The surface that this binder covered on the corrinoid adenosyltransferase from Clostridiaceae was mostly helical, with an adjoining loop and a mixture of charged and nonpolar side chains. The binder, a 64-residue minibinder, met it mainly through its second and third helices. All structures here were computed rather than measured, so every effect on binding is a prediction.

Target sequence: MGIVTKTGDKGTTGTLGGERVLKSSPLIELNGQIDELNSSLGYLCSLIDEGAEFTRKKEITDFIRYIQNGLYNMGSEISSKYEVLRFNESHPKLLEEKIDELTSLMPEQTHFILFSGTRQATYTHVTRSLARRAERQYVRYLLEEEIETFPQSYMFLNRLSDYLFTLARYLNQELGGTEITTTAWK

Starting binder: MEEEFEEIIRILANASLDPNSHNVQLARELWEAAVAAGSDKARIILKAFRNVAEADREWAERRQ

Backbone model:
Amino acid sequence: MGIVTKTGDKGTTGTLGGERVLKSSPLIELNGQIDELNSSLGYLCSLIDEGAEFTRKKEITDFIRYIQNGLYNMGSEISSKYEVLRFNESHPKLLEEKIDELTSLMPEQTHFILFSGTRQATYTHVTRSLARRAERQYVRYLLEEEIETFPQSYMFLNRLSDYLFTLARYLNQELGGTEITTTAWK
Amino acid sequence: MEEEFEEIIRILANASLDPNSHNVQLARELWEAAVAAGSDKARIILKAFRNVAEADREWAERRQ
Repeated sequence: MGIVTKTGDKGTTGTLGGERVLKSSPLIELNGQIDELNSSLGYLCSLIDEGAEFTRKKEITDFIRYIQNGLYNMGSEISSKYEVLRFNESHPKLLEEKIDELTSLMPEQTHFILFSGTRQATYTHVTRSLARRAERQYVRYLLEEEIETFPQSYMFLNRLSDYLFTLARYLNQELGGTEITTTAWK
Repeated sequence: MEEEFEEIIRILANASLDPNSHNVQLARELWEAAVAAGSDKARIILKAFRNVAEADREWAERRQ
């Protein structure tokens, strides 16, 4: 059972004991960002639950809970240094399927939008930006660990931001929000 | 290596659902940093985004 001290248990910041950088800093930051993303999804569910009814409301909140459980398993997989893999190809594929389902219920998007509309939709974009931030940190962690084949948990996170973009559009459509087209400045 | 990266970028751009081309932005930022840091890092970035591009291609094929 090795001591996982190289992941930051023993390290110091570069400012506390010299120029050494805490080796677990990328891991600690990644897990913190995954936790923050998960908390944001929890708040999103509350916003949806407390809002008006629409056809797929239960289905969507149930799927957000599935995503939250996925993020918990992502944190576990990373913290175990992938000793136990929790993700396979079916997980990002399910996100693709959900994107395709929602997309089929909406008009084709042909121009850039501001992130506007209902509070459910706009907060979904906040969550999307947190997912993109966690994704960037995950890549930095994988590079730092010299992991050459990115795991399926990364593919899940990559697809999650696309799902959240699509979900925000769908929530605006179902809840009567307005999407505002961007305008180039002169 | 650069030619392969630009092909990957083209695939990611064609598949992007986000108008800001999230995968394209991320890949370019990391590619530029990895090239500055050395070819070993650049190779890892190529492999990672090749896998993303392949997944994008497979997803697009399922929708046809």

Each mutant was compared with the parent sequence, meaning the best design up to that point.

The predicted affinity of the N23Y+I44V+V52T mutant sank far below that of the parent sequence. Binder N23 had hydrogen-bonded to target N158, I44 had rested against target L143 and E148, and V52 against target M155. The mutant could not be placed reliably on the target, so its contacts were unknown, and no single substitution could be blamed. None was kept.

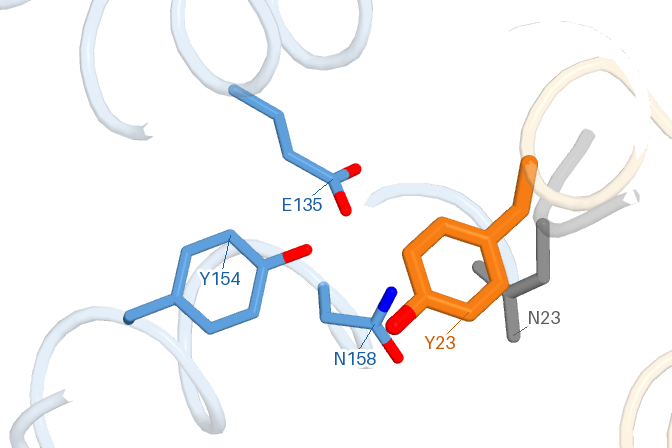
N23Y, with the mutant laid onto the parent's pose, is shown with the old side chain in gray, the new one in orange, and target E135, Y154 and N158 in blue. The close-ups each come from a single predicted structure, whose polar contacts are dashed; the text follows the consensus of the predictions, so the two can differ.

D40K seemed to help predicted binding greatly and was carried forward. The aspartate, in helix 3, had made no lasting contact, whereas the lysine lay along E146 in the target loop and formed a salt bridge with it. Reversing the charge beside this acidic loop probably replaced repulsion with attraction.

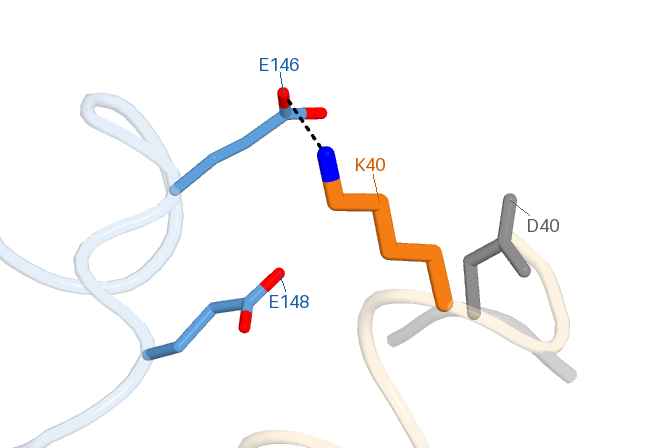
D40K is shown with target E146 and E148.

Set against the new parent, I45F was predicted to bind better and was also kept. The isoleucine in helix 3 had touched only target L143, while phenylalanine reached V139 as well. The ring presumably covered this nonpolar patch well enough to outweigh the packing lost between binder L17, I44 and V52 and target D162, F150 and M155, respectively.

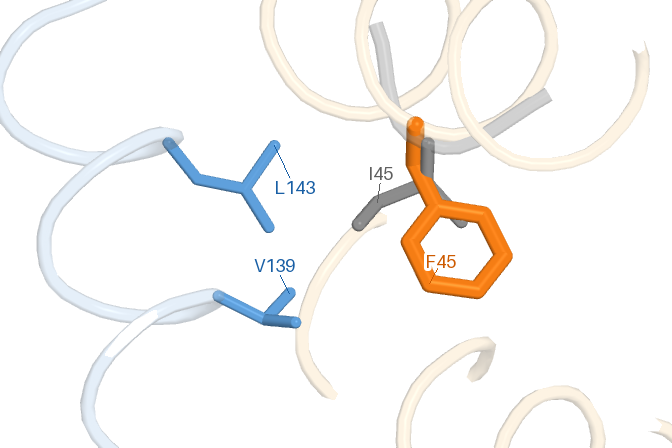
I45F is shown with target V139 and L143.

Under I44L, computed affinity moved downward, so isoleucine stayed. The leucine still lay against target E146 and E148 but no longer met L143, and new packing between binder K47 and target E148 did not compensate. Shifting the side chain's branch point apparently sacrificed a useful hydrophobic contact.

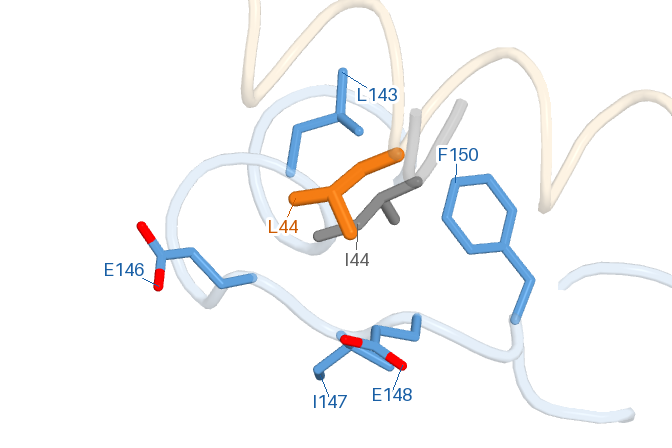
I44L is shown with target L143, E146, E148 and F150.

Relative to the parent sequence, R62W greatly weakened the modelled association and was dropped. The arginine, near the end of helix 3, had formed a salt bridge with target E96; tryptophan only grazed target K93 and D100. Although binder V52 gained a contact with target Y154, the likely reading was that a ring could not replace a charge pair on so polar a surface.

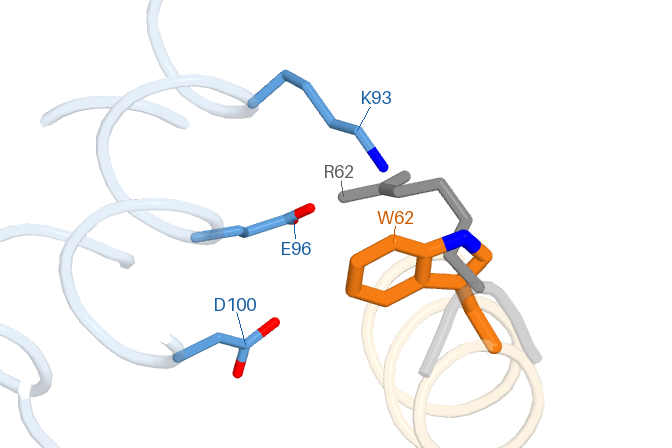
R62W is shown with target K93, E96 and D100.

Following I44R, the binder was expected to hold the target far less tightly, and the parent stood. Arginine made a salt bridge with target E146 but gave up the isoleucine's packing against target L143 and E148. Binder K40 also lost its packing on target E146, and binder K41 on target L143. The new charge may have competed for a glutamate that already had a partner.

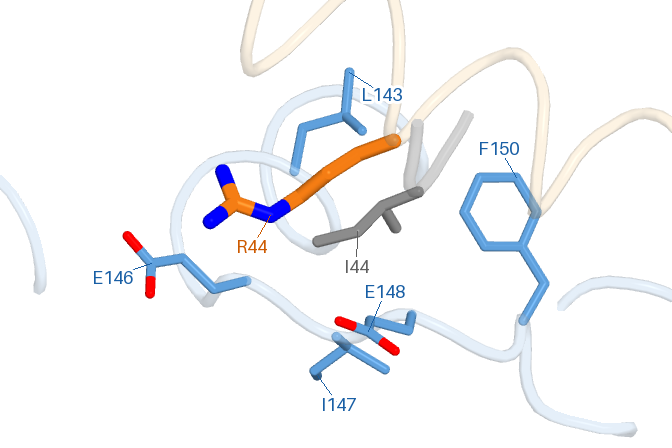
I44R is shown with target L143, E146, E148 and F150.

The H22Q mutant's predicted affinity fell below the parent's, so histidine was retained. From helix 2, it had hydrogen-bonded to target R132 and E135 and leaned against that arginine. Glutamine merely brushed target R132 and D162, and binder F45 lost contact with target L143. A flexible amide seemed a poor stand-in for a ring that could both pack and hydrogen-bond.

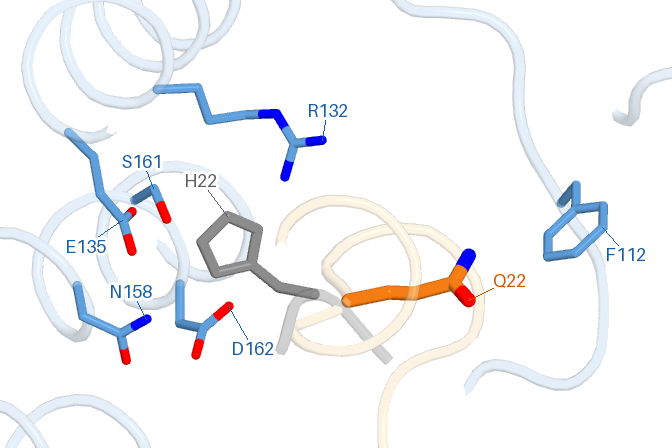
H22Q is shown with target R132, E135 and D162.

D56Q appeared to hurt computed binding and was set aside. The salt bridge from helix 3 to target R159 became a neutral hydrogen bond, and binder H22 and Q25 lost their hydrogen bonds to the target. Binder V52 gained packing against target Y154 and M155, but the negative charge was probably worth more.

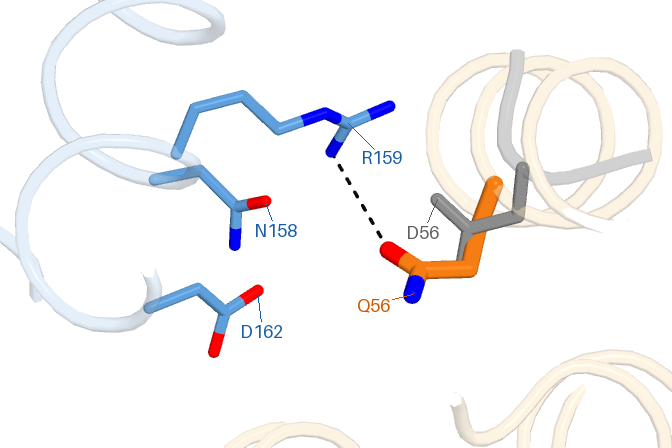
D56Q is shown with target N158, R159 and D162.

F45Y, compared with the parent, came out worse in predicted binding, and phenylalanine stayed. Tyrosine only skimmed target V139 and L143, where phenylalanine had sat snugly, and hydrogen bonds from binder H22, N23 and Q25 to target E135, N158 and R132, respectively, disappeared. A hydroxyl is costly to bury without a partner, which may have pushed the ring off the patch.

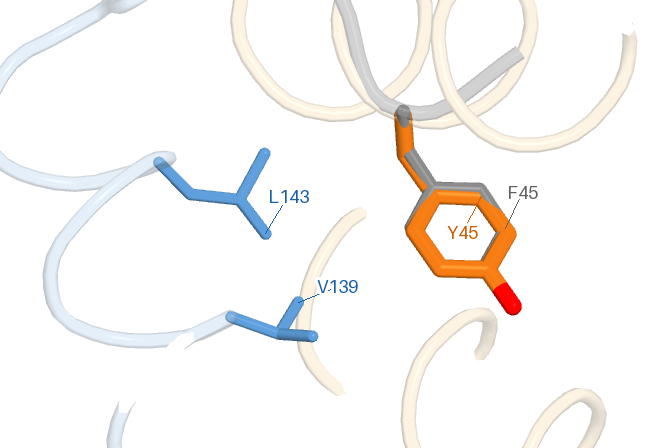
F45Y is shown with target V139 and L143.

Under H22Y, modelled affinity went down, leaving the parent unchanged. Tyrosine settled against target F115 and F165 in place of the histidine's bonds to target R132 and E135, while binder N23 and Q25 lost their hydrogen bonds too. In this pose, aromatic packing apparently did not repay the loss of the polar network.

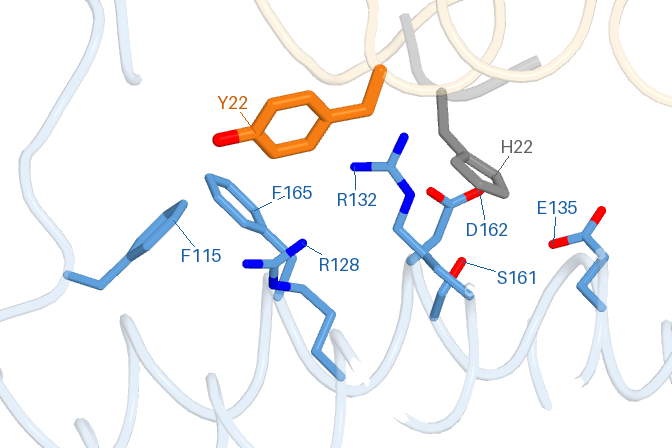
H22Y is shown with target F115, R132, E135 and F165.

Relative to the parent, A33E strengthened the predicted association, and it joined D40K and I45F. The alanine in helix 2 had no stable partner, whereas glutamate had the length and charge to form a salt bridge with target R140. That pair probably drove the gain, perhaps helped by new packing of binder K41 against target E144 and binder V52 against target M155.

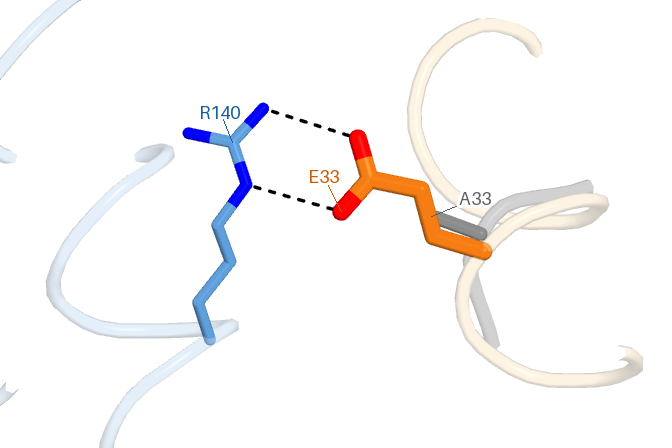
A33E is shown with target R140.

Following H22Y on this updated parent, the binder was expected to bind about as tightly as before, and the substitution was not adopted. This time tyrosine took over much of the histidine's role, lying against target R132 and E135 and hydrogen-bonding to the latter, although binder L30 lost contact with target R136. The two results together suggested that engaging this charged pair mattered more than which ring did so.

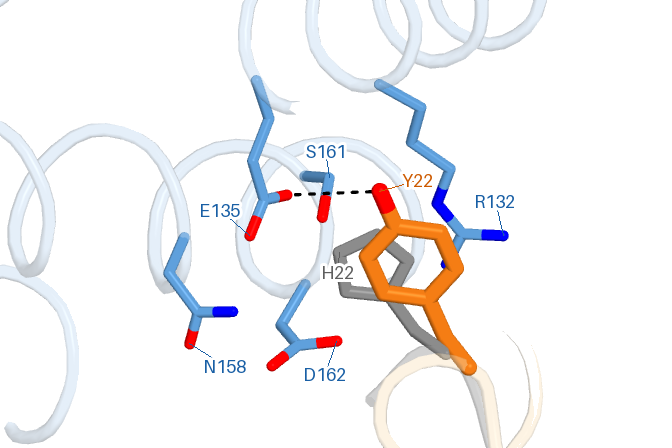
H22Y is shown with target R132, E135 and N158.

The A55Y mutant's computed affinity dropped below the parent's, so alanine remained. That small helix 3 residue had only lightly touched target M155 and R159. Tyrosine pressed against the methionine, but binder K41 lost its packing on target E144 and E146, and binder F45 on target V139. The added bulk may have shifted the helix at the expense of contacts farther along it.

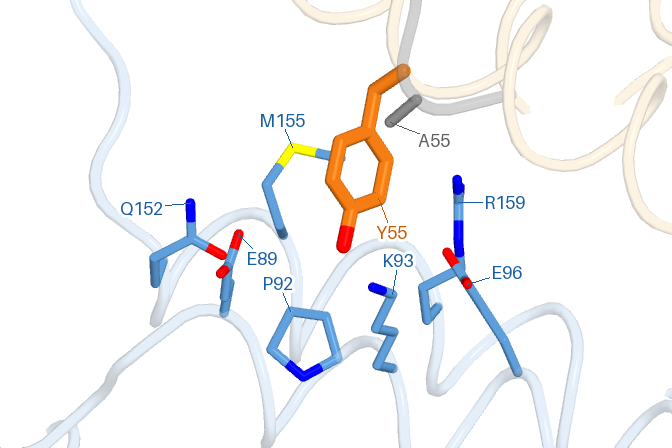
A55Y is shown with target E96, M155 and R159.

D18N seemed not to matter for predicted binding and was not carried forward. This binder loop aspartate had formed salt bridges with target R128 and R132 in the starting model, but in the current parent it only grazed target F112. Asparagine found no steady partner, while binder R63 regained a salt bridge to target D100. The position probably contributed little in this background.

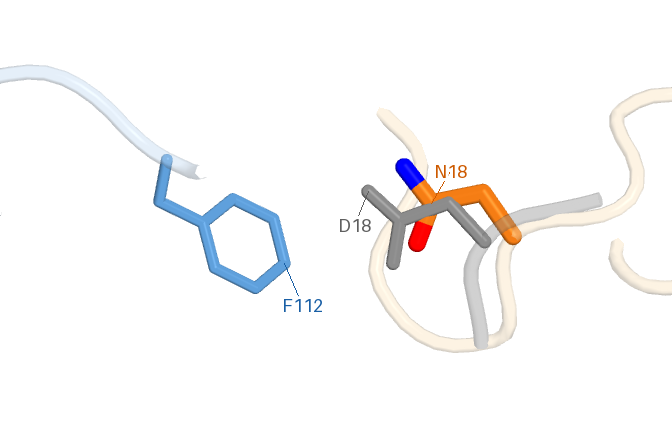
D18N is shown with target F112.

Against the parent sequence, L17G+I44L+A48Y was predicted to bind better, and all three substitutions were kept. Binder loop position 17 made no lasting contact before or after, and L44 again missed target L143. In helix 3, A48 had touched only target F150, whereas tyrosine nestled among target L142, L143, I147 and F150 and hydrogen-bonded to the backbones of L142 and I147.

Nearby, binder N51 and V52 gained contact with target F150, and binder K47 traded its hydrogen bond to target T149 for one to the E148 backbone. Binder L30 and K41 lost packing against target R136 and E144, respectively. A48Y was the most plausible source of the gain, particularly since I44L alone had been unfavorable, but no mutant isolated it.

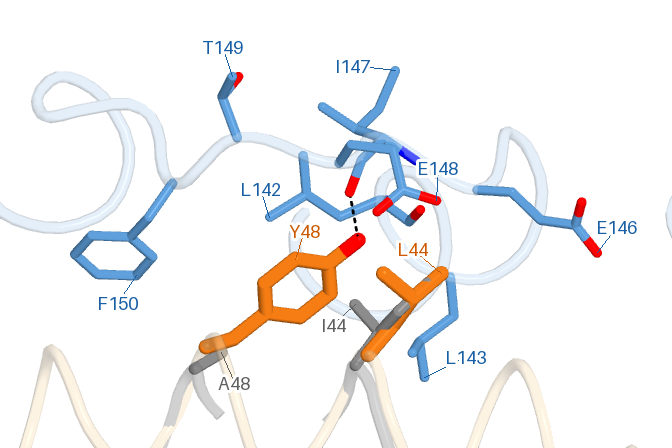
I44L and A48Y are shown with target L142, L143, E146, I147, E148 and F150.

Under K40R, predicted affinity did not move appreciably, so lysine stayed. Arginine preserved the packing and salt bridge with target E146 and added a bridge to target E148. The extra pairing brought no evident benefit, suggesting that positive charge was the main requirement here.

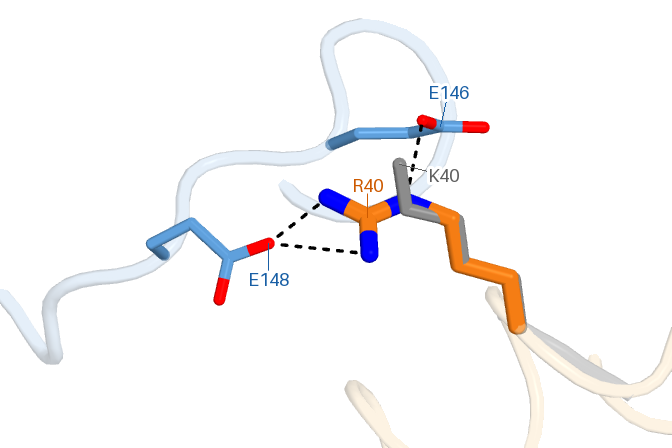
K40R is shown with target E146 and E148.

The best design overall carried L17G+A33E+D40K+I44L+I45F+A48Y and was predicted to bind far better than the starting binder.

Final binder: MEEEFEEIIRILANASGDPNSHNVQLARELWEEAVAAGSKKARLFLKYFRNVAEADREWAERRQ

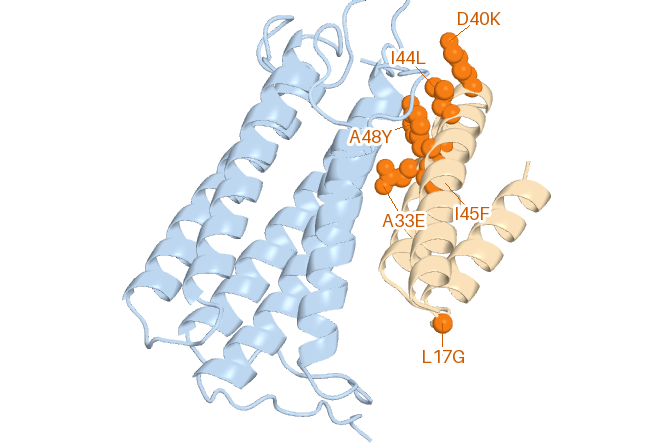
The final complex is shown with the target in pale blue, the binder in pale orange, and the side chains that differ from the start as orange spheres.

The predictions favored a binder that covered the target's nonpolar patch and matched the charges around it. At the center, this meant phenylalanine at binder position 45 over target V139 and L143, and probably tyrosine at binder position 48, where the hydroxyl could reach the target backbone. Around them, the preferred binder residues were lysine or arginine at 40 for target E146, glutamate at 33 for target R140, aspartate at 56 for target R159, and arginine at 62 for target E96. Binder position 22 did best with a hydrogen-bonding ring directed at target R132 and E135. Binder L26, L30 and W59 also lined the interface but were never varied.

The changes to avoid were those that removed the charge at binder position 56 or 62, added a hydroxyl at 45, or put a large ring at 55. Position 44 favored a hydrophobic side chain, with isoleucine ahead of leucine in the direct comparison, and arginine there fared poorly despite its salt bridge. New charge pairs improved predicted binding where they came from positions that had no steady contact to lose.